# Nanobody substitutions against pyrimidine dimer DNA glycosylase

Target, pyrimidine dimer DNA glycosylase: MTRINVIPVEELSDQHLIAEYRELPRALKWKGLDISNAPDKYCLGVGHIKWGRKHWVFCFNRYKELVKEMEYRGFNPLFKEPPLDGINTDSYGYYIATPEDYKLNIKRIKERYLMKPDWYRWTKRVKPDYLKGI

Starting nanobody (both chains are numbered sequentially): QVQLQESGGGLVQPGGSLRLSCAASGRLSGSYVASWFRQAPGKEREFVAVAIWSAGSTFYADSVQGRFTVSRDDAKNTVYLQMNSLKPEDTAVYYCAINERITKYEQELYWGQGTQVTVSA

Structure prediction before any mutation:
Amino acid sequence: MTRINVIPVEELSDQHLIAEYRELPRALKWKGLDISNAPDKYCLGVGHIKWGRKHWVFCFNRYKELVKEMEYRGFNPLFKEPPLDGINTDSYGYYIATPEDYKLNIKRIKERYLMKPDWYRWTKRVKPDYLKGI
Amino acid sequence: QVQLQESGGGLVQPGGSLRLSCAASGRLSGSYVASWFRQAPGKEREFVAVAIWSAGSTFYADSVQGRFTVSRDDAKNTVYLQMNSLKPEDTAVYYCAINERITKYEQELYWGQGTQVTVSA
Repeated sequence: MTRINVIPVEELSDQHLIAEYRELPRALKWKGLDISNAPDKYCLGVGHIKWGRKHWVFCFNRYKELVKEMEYRGFNPLFKEPPLDGINTDSYGYYIATPEDYKLNIKRIKERYLMKPDWYRWTKRVKPDYLKGI
Repeated sequence: QVQLQESGGGLVQPGGSLRLSCAASGRLSGSYVASWFRQAPGKEREFVAVAIWSAGSTFYADSVQGRFTVSRDDAKNTVYLQMNSLKPEDTAVYYCAINERITKYEQELYWGQGTQVTVSA
């Protein structure tokens, strides 16, 4: 249910921002975990966390962006630094989201938004255009 | 479009040092991600180092950890790779890559042309 997003952190609802902050450590704690067959392309559902582990540099940077945005909105995230445990640094860990990745991410966000539209909040931010009028 | 130019490669004896430069032709944001890769003859391009300036963090392949250091000079739009204690297995063409966000949904990836590093007795 919770996901690593690729859209800008400023566009996330408060709820999705906090949820992603809580989810990302799963991608950065590898010790004792199998990362074989991790997907090369951003995916949701099966393989999503393995995708994140393969792209640990992206996830590390993303976590820092989430913390910065949470602080901007007046939240107090307990941990400011992402965990790094057992990361295989010989792998390329960087990822560049494609336009198709953004579409996939936005589609899932729309699906969740439509289940409880009045529940989502954007403290100090505006609701992104793709969620307006729906 | 930003162009990247690597320099500083050459022939060096084992145990020696080289400093590679990657100069950008245009303005870069302060939050770009800089990476170094290398490719030996007959091998796939492999990761060497990455610097995430916005996070103040650098990471290195295990094979170069403790010997190589990434840094930058923002005034010169230049990224550096300091290579110490060089070994014959470090022989490769070295490439810099810079990724920066252009718009909300658009990132640009720039590659240099490469600079040859040869480590031989």

All structures and binding effects here are computational predictions, not experimental measurements.

## Round 1

Tyr105Phe/Leu109Tyr made predicted binding much weaker than in the starting nanobody, which remained the working design. In the nanobody's CDR3 loop, Tyr105 had packed against target Pro8, Glu11 and Tyr102 and hydrogen-bonded to Glu11, while Leu109 touched target Ile96. Phenylalanine lacks the hydroxyl that can donate such a bond, but the variant could not be placed reliably, and either substitution might have been responsible.

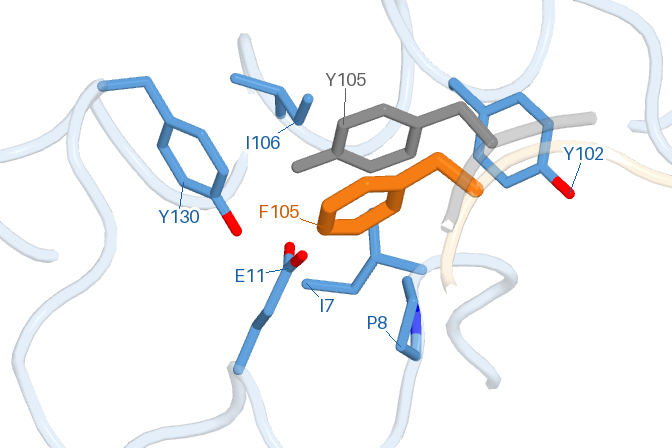
Tyr105Phe overlaid on the earlier pose near target Pro8, Glu11 and Tyr102, with the old side chain gray, the new one orange and target residues blue. Throughout, dashed lines are the polar contacts of just the one model drawn; the description keeps to bonds found in a majority of the models.

## Round 2

With Val33Met/Val50Asn/Asn99Arg, predicted binding was far weaker, and the set was dropped. Val33 in CDR1 and Asn99 in CDR3 had both rested on target Tyr94, and Val50 in CDR2 had grazed target Val57. No dependable pose emerged, but two longer side chains may have crowded that tyrosine.

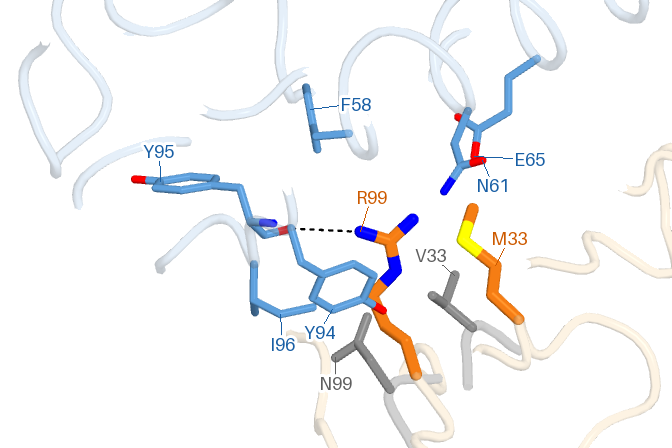
Asn99Arg and Val33Met near target Asn61, Tyr94 and Ile96.

## Round 3

Ser54Tyr/Lys104Thr weakened predicted binding and was discarded. Ser54 in CDR2 had only brushed target Asn61, and Lys104 in CDR3 had lightly touched target Pro8, Glu11 and Tyr102. Added bulk or the loss of a positive charge near Glu11 could have mattered, though the variant's placement was uncertain.

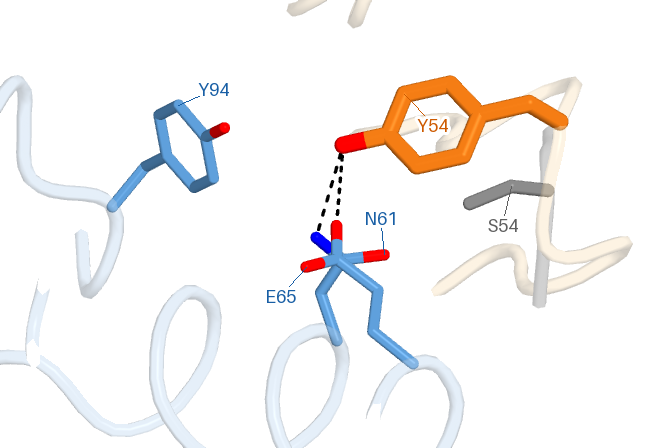
Ser54Tyr near target Asn61, Glu65 and Tyr94.

## Round 4

Predicted binding was much weaker after Ser57Leu/Tyr105Ile, leaving the working design unchanged. Ser57 in CDR2 had lain against target Phe60, a plausible partner for leucine. Isoleucine at 105, however, offered neither a flat ring nor a hydroxyl for target Glu11. Without a trustworthy pose, that explanation remained an inference.

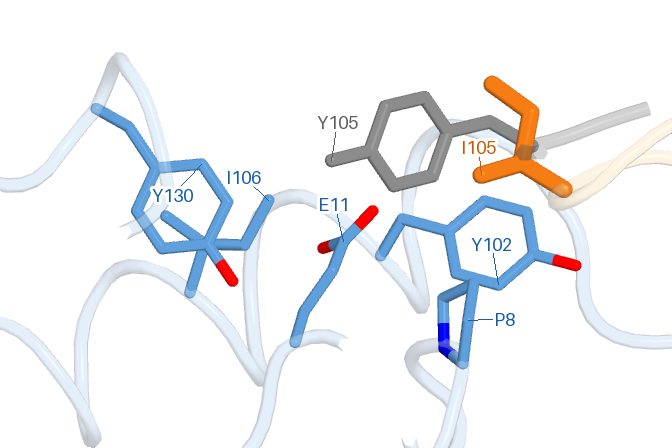
Tyr105Ile near target Pro8, Glu11 and Tyr102.

## Round 5

Tyr105Phe/Gln107Val also gave far weaker predicted binding and was rejected. The original CDR3 residues had hydrogen-bonded to target Glu11 and Tyr102, respectively. Neither new side chain can form such bonds, which may be why the variant found no convincing position.

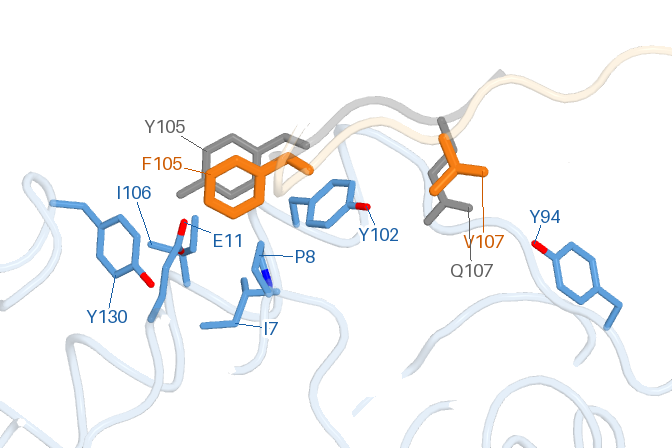
Tyr105Phe/Gln107Val overlaid on the earlier pose near target Glu11, Tyr94 and Tyr102.

## Round 6

For Lys104Arg/Leu109Phe, predicted binding was much weaker, so neither was kept and no reliable contacts could be read. Arginine preserved the charge near target Glu11, while phenylalanine replaced the leucine touching target Ile96. As in round 1, a ring at 109 may have fitted poorly, although it was never tested alone.

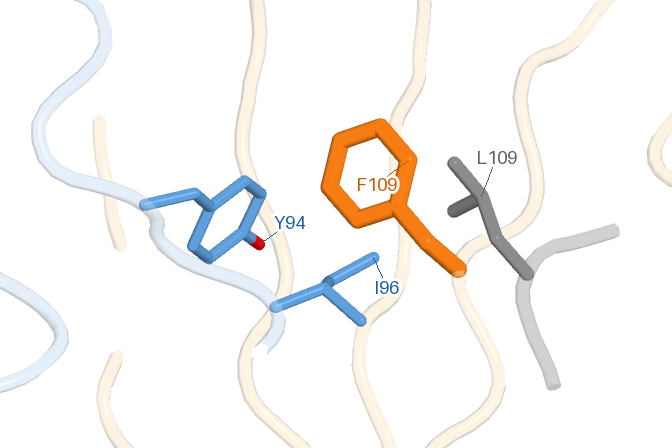
Leu109Phe near target Tyr94 and Ile96.

## Round 7

Phe59Leu/Tyr105Leu left predicted binding far weaker and was set aside. Phe59 in CDR2 had nestled against target Trp56, Phe60 and Leu84. The pose became uncertain, perhaps because leucine, though hydrophobic, could not reproduce the broad ring surface at either position.

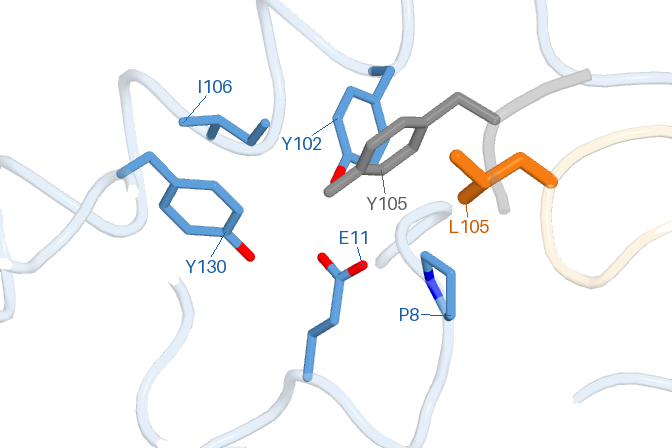
Tyr105Leu near target Pro8, Glu11 and Tyr102.

## Round 8

Gly30Ser/Val33Ile/Leu109Glu made predicted binding stronger and became the working design. Ile33, one carbon larger than valine, kept the contact with target Tyr94 and also reached target Asn61. Glu109 still touched target Ile96, and CDR1 position 30 had no lasting contact before or after. Better filling at 33 was a plausible cause, but the three effects could not be separated.

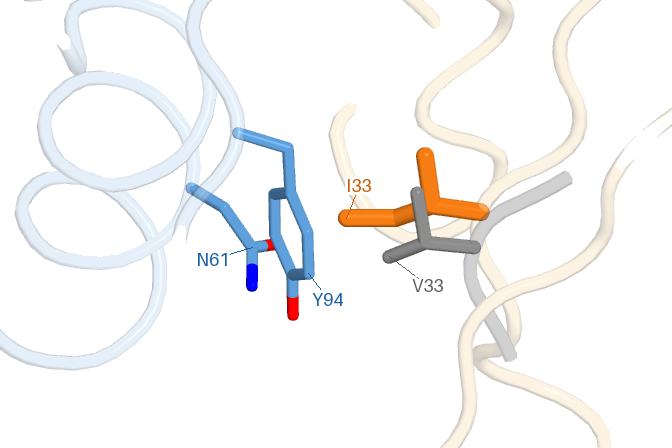
Val33Ile beside target Asn61 and Tyr94.

## Round 9

Ile33Tyr/Gln107Val produced much weaker predicted binding than the new working design and was dropped. Ile33 had fitted against target Asn61 and Tyr94, and Gln107 in that design hydrogen-bonded to the same tyrosine. No credible pose resulted, but the ring may have been too large, and valine could not supply the side-chain bond.

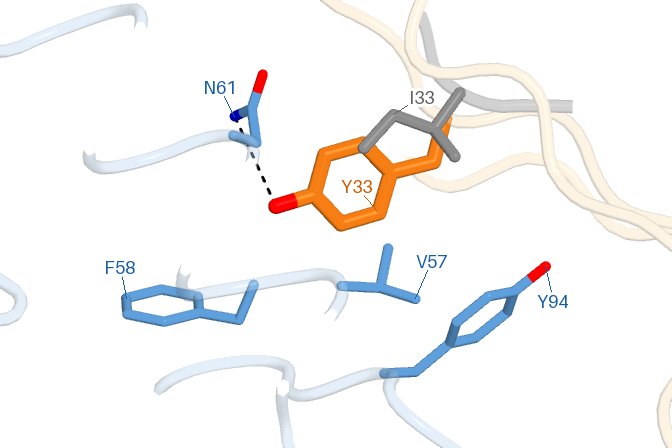
Ile33Tyr near target Val57, Asn61 and Tyr94.

## Round 10

Predicted binding became far weaker with Ser35Gly/Phe59His, which was not retained. Ser35 in CDR1 had made only glancing contact with target Tyr92. Histidine put a smaller, more polar ring where Phe59 had met target Trp56, Phe60 and Leu84. That could suit a hydrophobic patch poorly, though the variant's placement was too doubtful to tell.

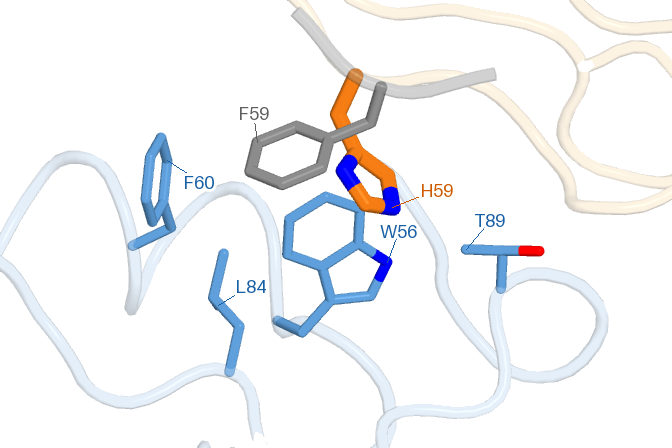
Phe59His near target Trp56, Phe60 and Leu84.

## Round 11

Ile33Asp/Asn99Val gave weaker predicted binding, so the working design stood. Both positions still touched target Tyr94. Asp33 hydrogen-bonded to target Asn61, whereas Val99 lost asparagine's bond to target Tyr92. Nanobody Ser54 gained contact with target Lys64, but nanobody Phe47, Val50 and Ile52 lost their packing against target Tyr92, Val57 and Asn61, respectively. The new contacts apparently failed to offset the losses.

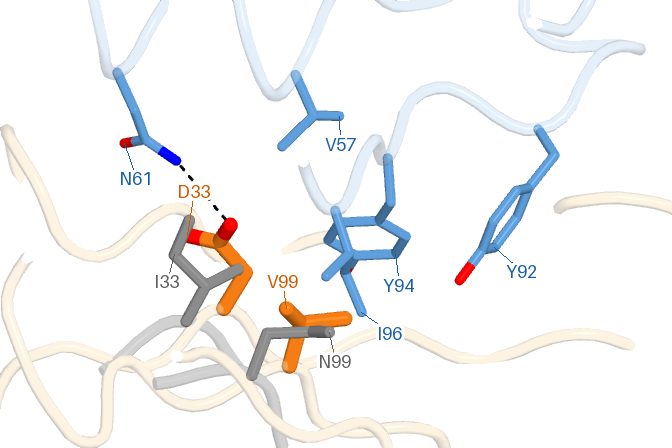
Ile33Asp/Asn99Val near target Asn61, Tyr92 and Tyr94.

## Round 12

After Ser35Gln/Arg101Phe, predicted binding was much weaker, and the pair was discarded. Ser35 had skimmed target Tyr92, while Arg101 in CDR3 had skimmed target Pro8, Glu65 and Tyr102. These marginal contacts did not explain so large a decline, and the variant had no reliable pose.

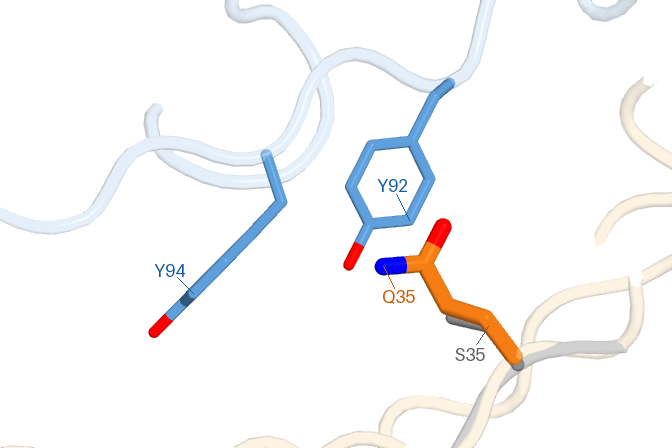
Ser35Gln overlaid on the earlier pose near target Tyr92 and Tyr94.

## Round 13

Phe59Tyr/Tyr105Phe was rejected for far weaker predicted binding. It added a hydroxyl by the hydrophobic target residues Trp56, Phe60 and Leu84 and removed one by target Glu11. Both rings survived, yet no secure placement did, suggesting that the location of polar groups mattered as well as shape.

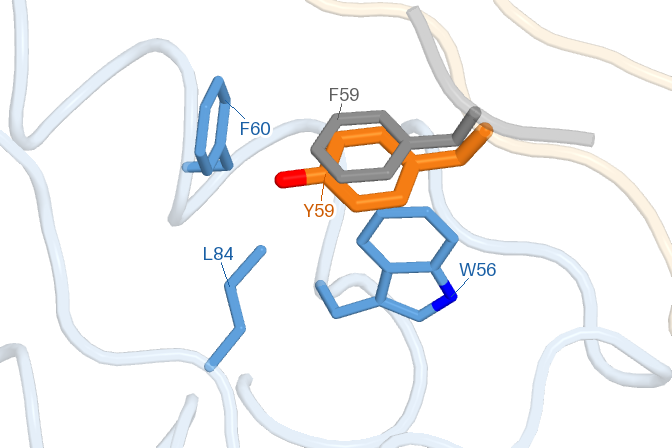
Phe59Tyr near target Trp56, Phe60 and Leu84.

## Round 14

Ile33Gly/Arg101Tyr made predicted binding much weaker and went no further. Glycine removed the side chain that had touched target Asn61 and Tyr94, and tyrosine removed a positive charge near target Glu65. Either could have contributed, and the resulting pose was too uncertain to interpret.

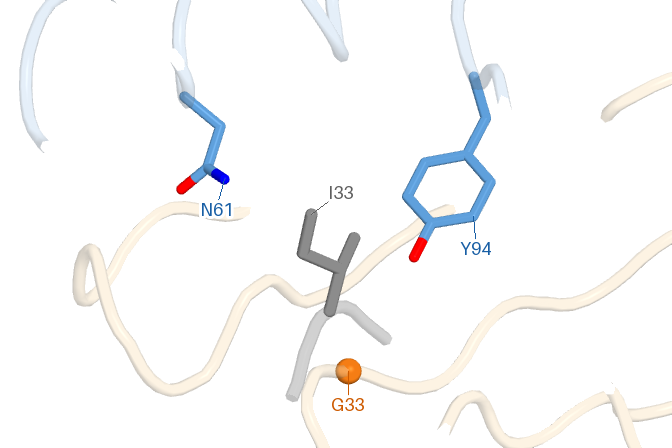
Ile33Gly near target Asn61 and Tyr94.

## Round 15

With Asn99Ala/Glu108Lys, predicted binding was stronger, and both substitutions entered the working design. Ala99 stayed against target Tyr94 while giving up the hydrogen bond to target Tyr92, so that bond was evidently dispensable. CDR3 position 108, previously without a persistent contact, now brushed target Ile96. Nanobody Arg101 also came near target Arg62, a potentially repulsive pairing. The contacts did not clearly explain the gain.

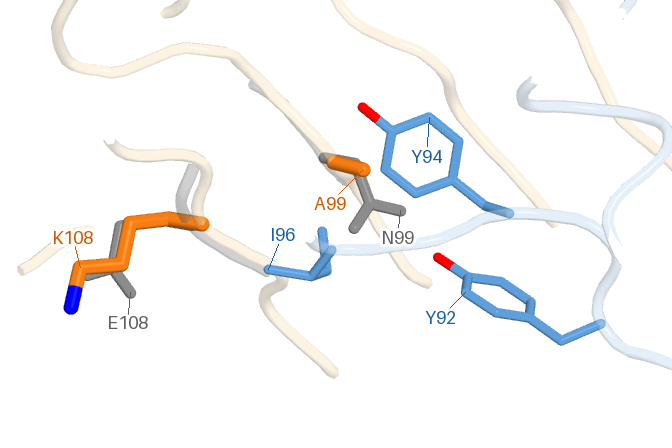
Asn99Ala/Glu108Lys near target Tyr92, Tyr94 and Ile96.

## Round 16

Ala99His/Thr103Gly left predicted binding essentially unchanged and was not adopted. His99 touched target Ile96 as well as Tyr94, and the close approach of nanobody Arg101 to target Arg62 disappeared. CDR3 position 103 had no sustained contact in either form. A tidier-looking interface thus brought no computed advantage.

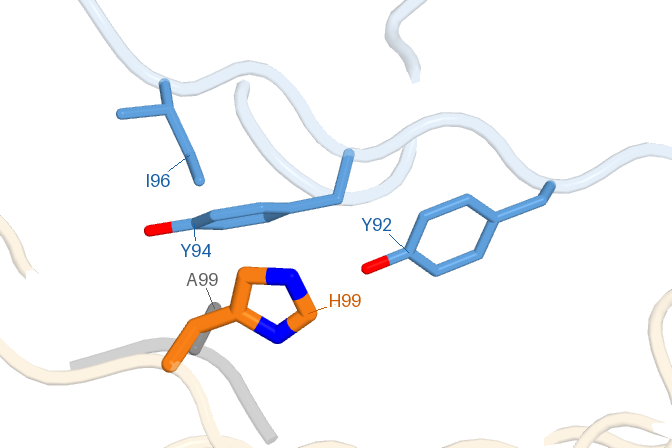
Ala99His near target Tyr92, Tyr94 and Ile96.

## Round 17

Ala97Ser/Tyr105Asp/Gln107Arg resulted in far weaker predicted binding and was dropped. Ala97 in CDR3 had grazed target Tyr92, while Gln107 had hydrogen-bonded to target Tyr94 and Tyr102 and touched Ile96. Aspartate replaced the tyrosine bonded to target Glu11 with a like charge. Repulsion and disrupted bonds were plausible, but there was no dependable pose to check.

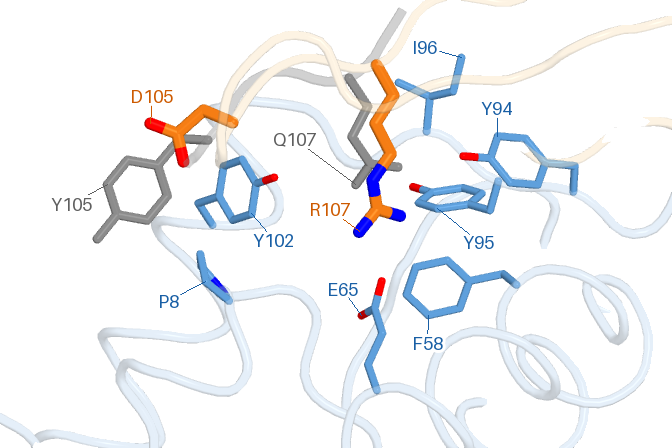
Gln107Arg and Tyr105Asp near target Pro8, Tyr94, Ile96 and Tyr102.

## Round 18

Gly56Asp/Thr103Ala strengthened predicted binding and was carried forward. Neither position 56 in CDR2 nor 103 in CDR3 held a lasting contact with the target, before or after. Nanobody Tyr105, however, gained packing against target Ile106. The effect may have been indirect, through loop shape, and neither substitution could be credited alone.

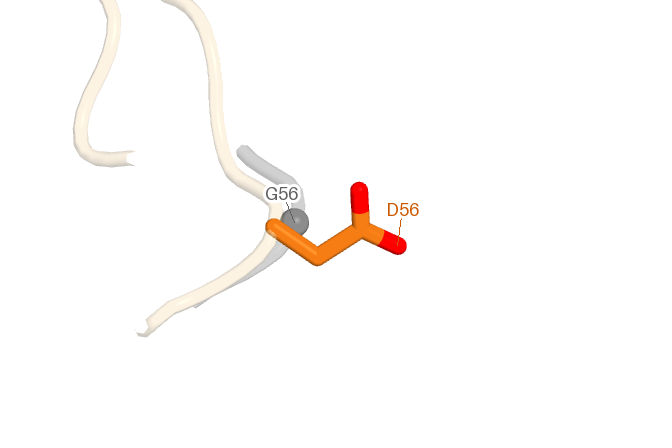
Gly56Asp, with no target residue close enough to be drawn.

## The final design and what the target wants

The best design overall combined Gly30Ser/Val33Ile/Gly56Asp/Asn99Ala/Thr103Ala/Glu108Lys/Leu109Glu. Its predicted binding was much stronger than the starting nanobody's, and its interface was modelled with confidence.

Final sequence: QVQLQESGGGLVQPGGSLRLSCAASGRLSSSYIASWFRQAPGKEREFVAVAIWSADSTFYADSVQGRFTVSRDDAKNTVYLQMNSLKPEDTAVYYCAIAERIAKYEQKEYWGQGTQVTVSA

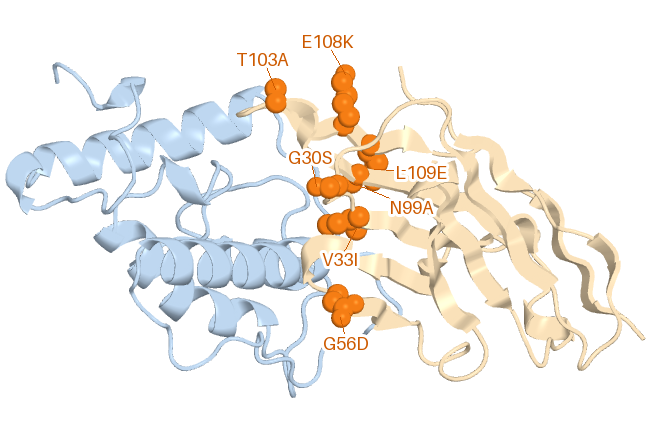
The whole final complex, with the target pale blue, the nanobody pale orange and side chains that differ from the start as orange spheres.

The predictions favored keeping two aromatic anchors on the nanobody. Tyr105 lay against target Pro8, Glu11, Tyr102 and Ile106 and hydrogen-bonded to Glu11, while Phe59 covered target Trp56, Phe60 and Leu84. Every variant that replaced either had much weaker predicted binding, although each also carried another substitution.

Around target Tyr94, the predictions favored a medium-sized, branched hydrophobic residue at nanobody position 33, where isoleucine also reached target Val57 and Asn61. Alanine sufficed at nanobody position 99, and histidine was tolerated. Polar CDR3 residues completed this region: Gln107 hydrogen-bonded to target Tyr94 and Tyr102, Glu109 to target Tyr92 and Arg101 to target Tyr102, while Lys104 formed a salt bridge with target Glu11.

The rest of the modelled interface relied on unchanged residues. In CDR2, Val50 and Ile52 packed against target Val57, and Ser54 hydrogen-bonded to target Asn61. In the framework, Phe37 met target Tyr92, while Phe47 and residues 60 to 62 engaged the target loop around Thr89 and Asp90.

With the caution that all substitutions were tested in groups, the predictions argued against replacing either anchor or Gln107, putting rings at nanobody positions 33, 101 or 109, or using glycine, aspartate or methionine at 33. They favored preserving the established contacts while making modest changes beside them and in nearby loop positions.